Editing a nanobody against a squalene/phytoene synthase family protein

A phenylalanine near the end of a helix, with leucines and another phenylalanine from the starting nanobody gathered around it, marks this site. The target is a squalene/phytoene synthase family protein from Fructilactobacillus sanfranciscensis. Every structure and outcome here is computed, and no binding has been measured.

Target: MNREKMMASQLETMETSEAVIKKHSSTFYYAFSKLPRYQALSIFVVYDFLRQLDDAADNNNVEQFQLIKGIWESVKNGKPNTSLGKNLQLIFQVFQIPEKLIDEMILGQEEDLKKGGY

Starting nanobody: QVQLQESGGGLVQAGSSLRLACAATGSKEFMLLMGWYRQAPGKQRGMVAIILSGFPGHYADSVKGRFTISRDNAKNTVYLQMNSLKPEDTATYYCHADFFYLEGHRIVFDDYWGQGTQVTVSS

The predicted pose of the binder on its target:
């Protein structure tokens, strides 16, 4: 039974993403505090995923960038094998977020990493 | 750049209904959270109803059962059906949206407010 470990991991992720959300907009953070928990968790997963991509690119962390990119590719291919990937698959279906938006960001960040590295 | 255009406000008698609409235009952004807030003279702006893409709406206690929020993602429009209006509902109603978009190679999170539409409920 790994339910408590999964919930603890999601809580840790939520606390990190909560700081980012709070900085984004005070109105959004207020609304976030009023949402049912499962909706708040869904928002946190999206923000956490996007923050990890941006952080990896900003820090020139090629290894982490490729790991996160791989998770995203697995989501698009319908075969996620990590907790984050499985959560993203469900959330992108529910939110109907355009995959193209994420693809374009990853492509450009990947090009910047190649230039900035050399 | 996102622009929010509200419509549907007006002056009505208590017990009447109104429907507000807020359309987001000129946008290639993803509208994650949309909602309605209101501010009466001398009061702070407060949440009325919010709706996260793909989820049911969430309401302030004072409007539960009387107001219904809905959204049409194809039109990037959020609606507020206001039934059984009371004089206490008199306020300027503001549309608000939280969204994200690409700026270069970065995901940017931002928000916009509409200019507001007046709802006045007389006894």
């Amino acid at each position: 039974m790994n339910r408590e470990k999964m919930m603890a991991s999601q809580l840790e992720t939520m606390e990190t993403s909560e700081a980012v959300i709070k900085k984004h907009s005070s109105t959004f953070y207020y609304a976030f505090s009023k949402l049912p928990r499962y909706q708040a968790l869904s928002i946190f997963v999206v923000y956490d995923f996007l923050r990890q991509l941006d952080d990896a690119a900003d820090n020139n962390n090629v290894e982490q960038f490729q790991l996160i990119k791989g998770i995203w590719e697995s989501v698009k291919n319908g075969k996620p094998n990590t907790s984050l990937g499985k959560n993203l698959q469900l959330i992108f279906q529910v939110f109907q977020i355009p995959e193209k938006l994420i693809d374009e960001m990853i492509l450009g960040q990947e090009e910047d990493l190649k230039k900035g590295g050399y | 750049q996102v622009q929010l255009q509200e419509s549907g406000g007006g002056l009505v008698q208590a017990g009447s209904s109104l429907r507000l609409a807020c359309a987001a235009t000129g946008s290639k952004e993803f509208m994650l959270l949309m909602g309605w807030y209101r501010q009466a003279p001398g009061k702070q702006r407060g949440m009325v109803a919010i709706i996260l893409s793909g989820f049911p709406g969430h309401y302030a206690d004072s409007v539960k059962g009387r107001f219904t929020i809905s959204r049409d993602n194809a039109k990037n429009t959020v609606y507020l059906q206001m039934n059984s209006l009371k004089p206490e509902d008199t306020a300027t109603y503001y549309c608000h949206a939280d969204f994200f978009y690409l700026e270069g190679h970065r995901i940017v999170f931002d928000d916009y407010w509409g200019q507001g539409t007046q709802v006045t409920v007389s006894s």

That phenylalanine is target F95. Numbering runs sequentially along each chain, not by an antibody scheme. Edits are always in the binder, and each mutant is compared with the parent sequence, the best design so far.

Does L32T/G54E/F55L strengthen, weaken or preserve binding? L32 in CDR1 touches target F28 and F95. In CDR2, G54 grazes target V94 and F55 lies against target Y38, Q39, V94 and F95.

Result: Weakens it greatly, by this estimate. The mutant cannot be placed reliably, so its contacts are unknown. Shrinking two hydrophobic residues while adding a nearby charge may undermine the fit around target F95.

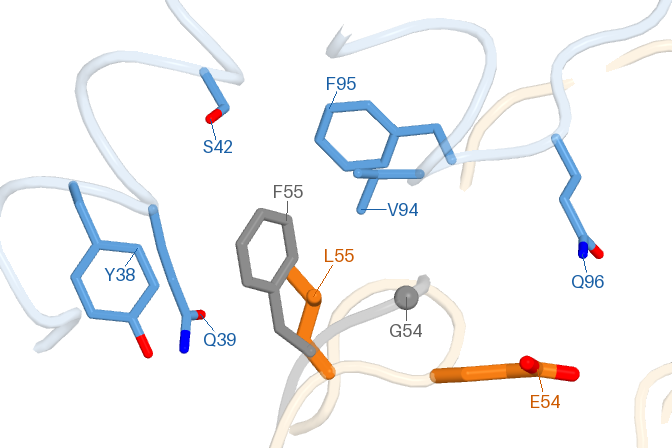
F55L and G54E laid onto the earlier pose near target Y38, Q39, V94 and F95, with old side chains gray, new ones orange and target residues blue. Only one of the repeated predictions is pictured each time, with dashes for its possible hydrogen bonds; some don't hold up in repeat predictions, and the text doesn't count them.

How would F55Q/D98I/G104N fare against the parent sequence? F55 sits beside target Y38 and Q39. In CDR3, D98 hydrogen-bonds to target H24 and touches F28, while G104 has no steady partner.

Result: Likely far better, and this becomes the parent sequence. Q55 hydrogen-bonds to target Y38 and Q39, I98 meets target F28 and F32, and N104 stays free. An amide at a polar edge and a hydrocarbon against aromatic rings both make sense, though their shares cannot be separated.

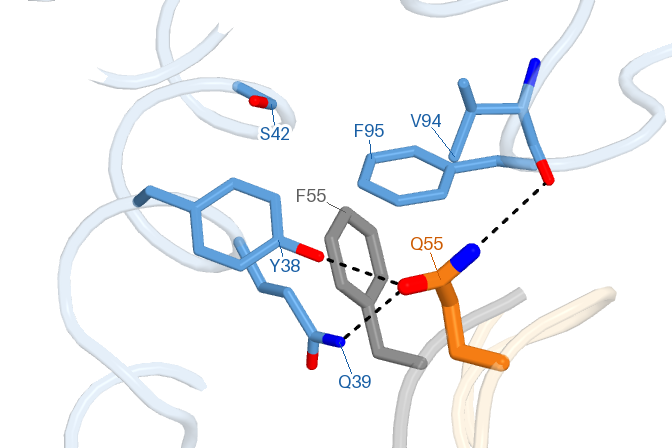
F55Q beside target Y38, Q39 and F95.

Is S53N/I98D/R106H tolerated without loss of affinity? S53 in CDR2 hydrogen-bonds to the target F95 backbone, I98 touches target F28 and F32, and R106 in CDR3 forms a salt bridge with target D58.

Result: No, predicted affinity falls. N53 keeps the backbone bond, but D98 loses target F28 and H106 trades the salt bridge for a hydrogen bond to target D54. Either loss could contribute.

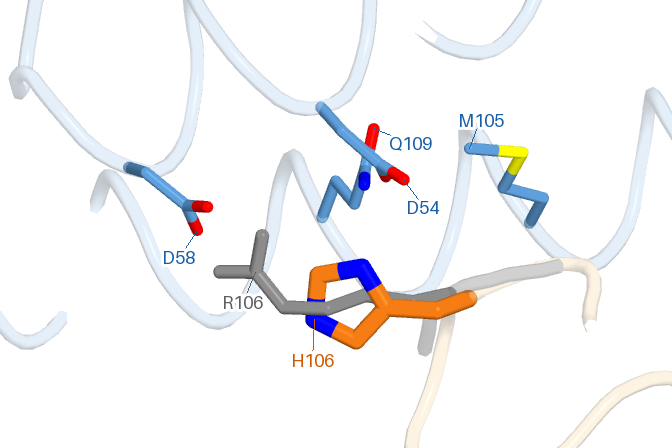
R106H near target D54 and D58.

Is H58V/H96F/D110K harmful or helpful? H58 in CDR2 touches target P36 and hydrogen-bonds to Q39. In CDR3, H96 and D110 only brush target A31 and F28, respectively.

Result: Harmful, the prediction suggests. V58 retains target P36 but cannot make the side-chain hydrogen bond, and neither F96 nor K110 finds a steady partner to compensate.

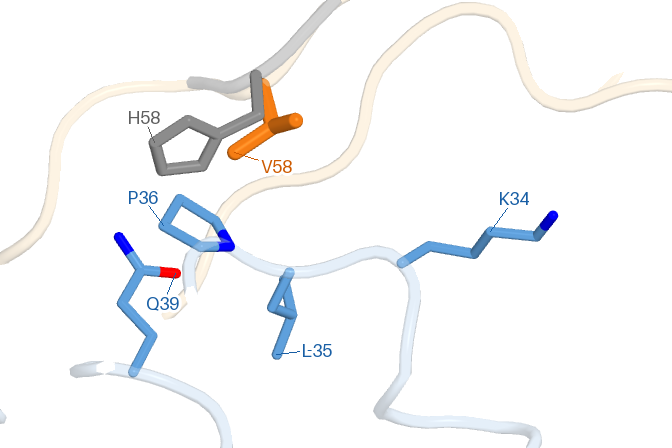
H58V near target K34, P36 and Q39.

Is L33F/F100Y/I107R expected to enhance or reduce affinity? L33 in CDR1 touches target F32 and L35. In CDR3, F100 meets target I97 and L101, and I107 meets target L50, L101 and M105.

Result: Expected to reduce it. F33 keeps its partners and Y100 exchanges target I97 for L50. R107 gains a salt bridge with target D54 but leaves L101 and M105, perhaps a poor trade on so hydrophobic a patch.

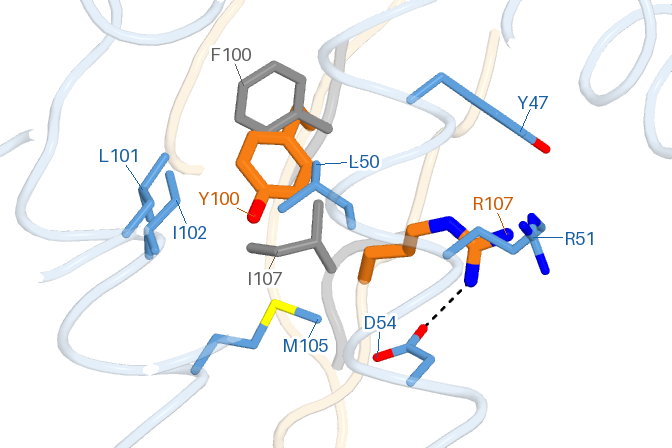
I107R and F100Y near target L50, D54, L101 and M105.

Does Q55R/R106Y/F109R weaken or strengthen binding? Q55 bonds to target Y38 and Q39, R106 pairs with target D58, and F109 in CDR3 rests against target F28, Y47 and L50.

Result: Weakens it sharply in the model, which finds no trustworthy placement. Putting a charge among the nonpolar neighbors of position 109 is one plausible cause.

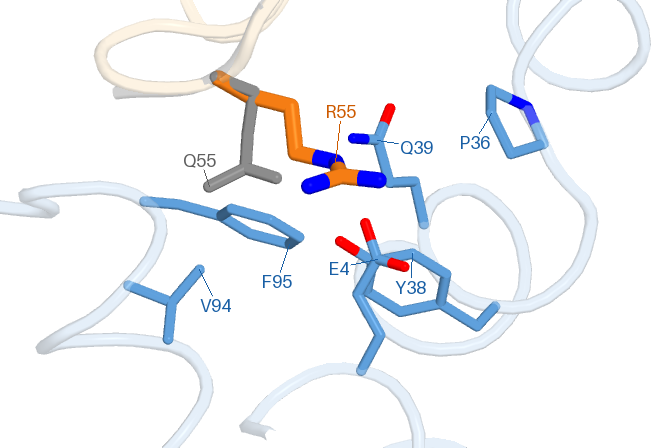
Q55R laid onto the earlier pose near target Y38, Q39 and F95.

What is the best estimate for I98G/R106E/D111S? I98 covers target F28 and F32, R106 pairs with target D58, and D111 in CDR3 touches target F28.

Result: Much weaker binding, by this estimate, with a shifted pose. G98 and S111 have no steady contacts, and E106 only skims target D54. Glycine leaves the rings uncovered, and glutamate is probably repelled by the target's aspartates.

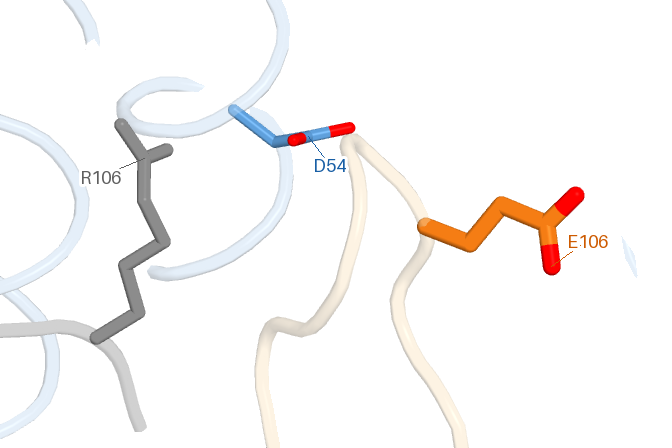
R106E near target D54, with the old binder laid onto the new pose.

Were the binder to carry L32I/I98D/D110V, how would it fare? L32 now touches target F32 and I43, I98 touches target F28 and F32, and D110 grazes target F28.

Result: Likely far worse. I32 adds target I97, but V110 has no steady partner and D98 again loses target F28. The repeat suggests that aspartate suits this aromatic surface poorly.

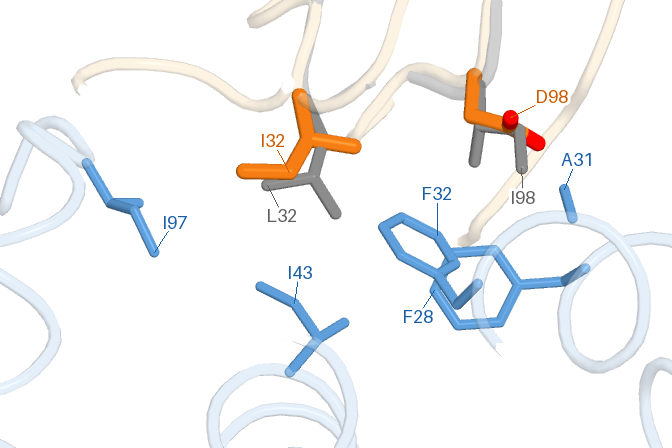
L32I and I98D near target F28, F32, I43 and I97.

Is L33R/L52I/D110S tolerated? L33 touches target F32 and L35, L52 in CDR2 sits among target Q39, I43 and F95, and D110 brushes target F28.

Result: No, predicted affinity drops steeply. R33 loses target L35, I52 loses target Q39, and S110 makes no lasting contact. The new charge at 33 and the altered branching at 52 may both spoil a snug fit.

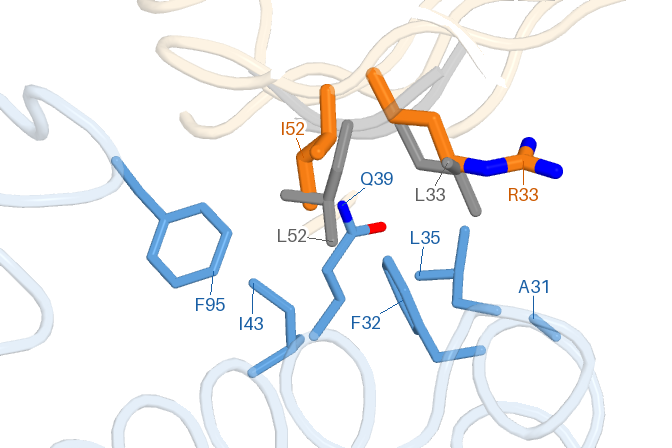
L52I and L33R near target F32, L35, Q39, I43 and F95.

Does F100Y/D110N/D111I harm or help? F100 lies against target I97 and L101, while D111 touches target F28 and D110 just reaches it.

Result: It is predicted to harm considerably. Y100 loses target I97, while N110 and I111 meet F28 much as before. The tyrosine hydroxyl may be unwelcome among hydrocarbon side chains, though the contacts hardly explain so large a drop.

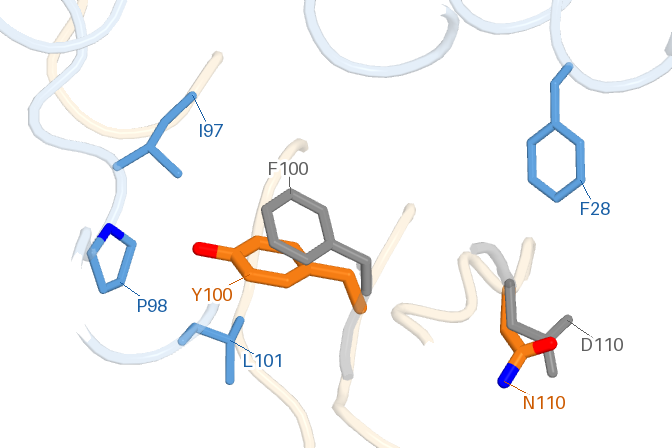
F100Y and D110N near target F28, I97 and L101.

Should Q55L/R106K/D110G enhance or reduce affinity? Q55 hydrogen-bonds to target Y38 and Q39, R106 pairs with target D58, and D110 skims target F28.

Result: Expected to reduce it. K106 preserves the salt bridge and G110 still skims the ring. L55 touches target Q39, V94 and F95 but forfeits the hydrogen bonds, the most visible cost.

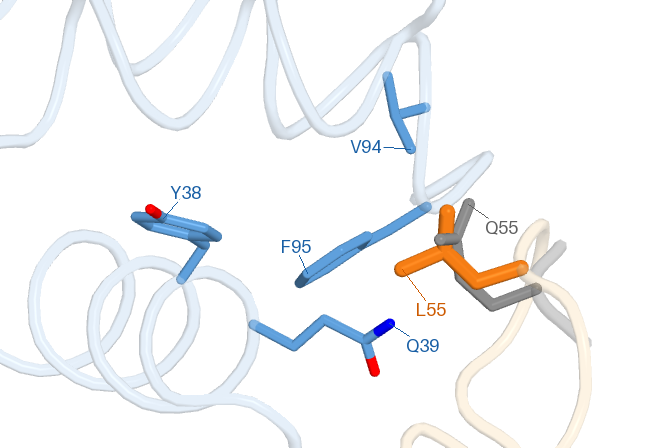
Q55L near target Y38, Q39, V94 and F95.

Does I50V/L52Y/F109H weaken or strengthen binding? I50 in CDR2 touches target K34 and L35, L52 touches target Q39, I43 and F95, and F109 touches target F28, Y47 and L50.

Result: Weakens it greatly, as modelled. The shorter V50 loses its partners and the more polar H109 loses target L50. Y52 reaches target F32 and L35 but gives up Q39, and its bulk may crowd the interface.

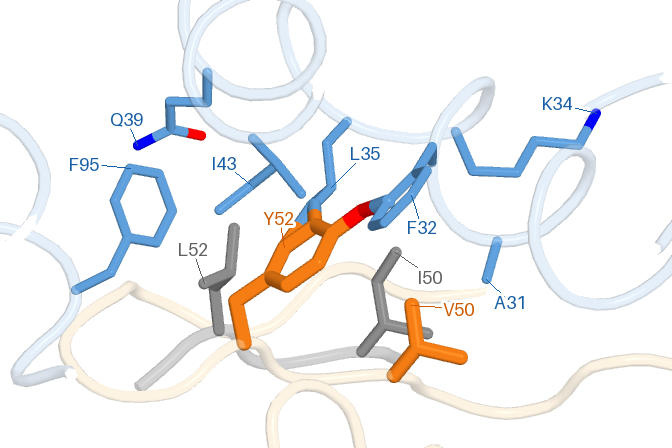
L52Y and I50V near target F32, K34, L35, I43 and F95.

Would K28I/Q55E/D110E strengthen, weaken or preserve binding? K28 in CDR1 has no steady partner, Q55 bonds to target Y38 and Q39, and D110 grazes target F28.

Result: Weakens it, by this estimate. I28 stays free and E110 still grazes the ring. E55 keeps the hydrogen bonds and adds a salt bridge with target R3, so the contacts do not explain the decline.

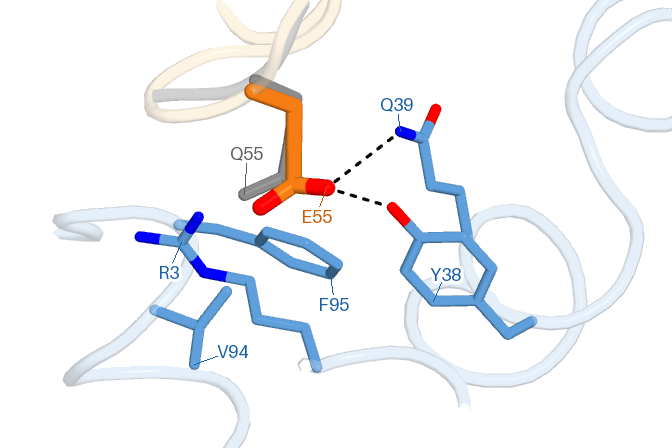
Q55E near target R3, Y38 and Q39.

How would F30G/L32T/G54Y compare with the parent sequence? F30 in CDR1 lies along target Q96, I97 and P98, L32 touches target F32 and I43, and G54 brushes target V94, F95 and Q96.

Result: Likely far worse. None of the new residues holds a steady contact, and the hydrogen bonds from binder S53 and Q55 disappear. Stripping hydrophobic bulk from CDR1 may loosen CDR2 too.

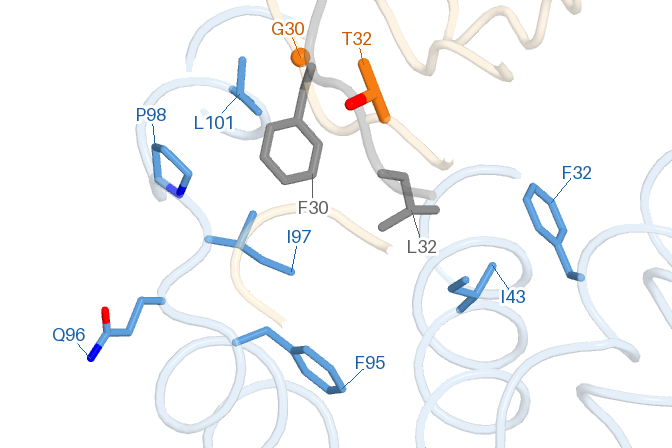
F30G and L32T near target F32, I43, I97 and P98.

Can the binder take S53N/I107V/D111E without losing affinity? S53 bonds to the target F95 backbone, I107 touches target L50, L101 and M105, and D111 touches target F28.

Result: No, affinity is predicted to fall. All three replacements keep the same partners, leaving the cause unclear.

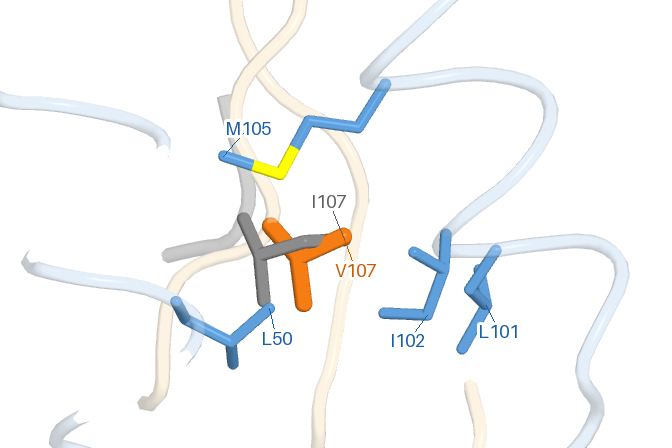
I107V near target L50, L101 and M105.

Is F30I/G54N/D111L harmful or helpful? F30 spans target Q96 to P98, G54 skims target V94 to Q96, and D111 touches target F28.

Result: Neither, the prediction suggests, so the parent sequence stays. The pose shifts, I30 keeps only target I97, and L111 retains target F28. N54 bonds to the target V94 backbone, perhaps offsetting hydrogen bonds lost by binder S53 and Q55.

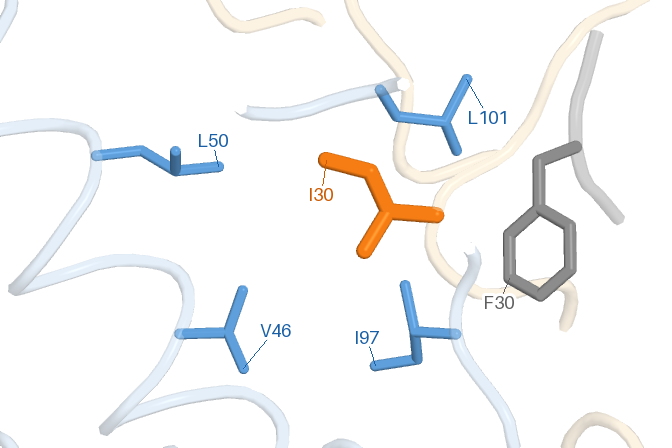
F30I near target I97 and L101, with the old binder laid onto the new pose.

Is F100L/I107V/D110E expected to enhance or reduce affinity? F100 touches target I97 and L101, I107 touches target L50, L101 and M105, and D110 brushes target F28.

Result: Expected to enhance it, and the edits are kept. L100 only grazes its partners, while V107 and E110 keep theirs. Binder F109 gains target F32 and I43 and leaves L50, so smaller side chains may let CDR3 settle differently. I107V and D110E also appear in poorer mutants, but that does not isolate F100L as the cause.

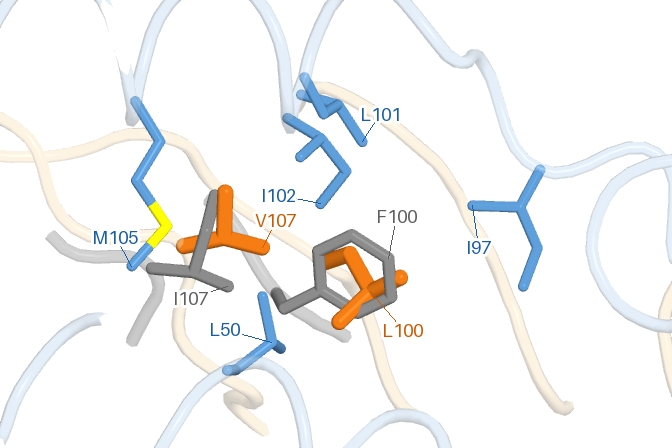
I107V and F100L near target L50, I97, L101 and M105.

The best design carries F55Q/D98I/F100L/G104N/I107V/D110E. It has a confidently modelled interface and is predicted to bind far better than the starting nanobody.

Final nanobody: QVQLQESGGGLVQAGSSLRLACAATGSKEFMLLMGWYRQAPGKQRGMVAIILSGQPGHYADSVKGRFTISRDNAKNTVYLQMNSLKPEDTATYYCHAIFLYLENHRVVFEDYWGQGTQVTVSS

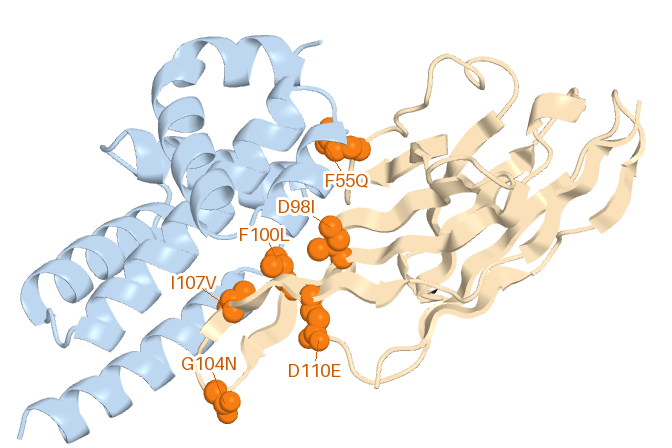
The final complex, with the target pale blue, the binder pale orange and side chains that differ from the start as orange spheres.

What does this target want from a binder? The predictions favor hydrophobic cover for target F28, F32, I43 and F95, supplied by binder L32, L33, L52, I98 and F109. Binder F30 and I50 extend that cover, and a modest aliphatic residue at 107 suits target L50, L101 and M105. At the edges they favor polar partners: binder S53 and H58 for the target backbone, a neutral glutamine at 55 for target Q39, H105 for target D112, and arginine at 106 for target D54 or D58.

With every edit tested in company, the warnings are tentative. The predictions disfavor charge at binder positions 33, 98, 107 and 109, glycine at 30 or 98, threonine at 32, tyrosine at 52 or 100, and an acid at 106.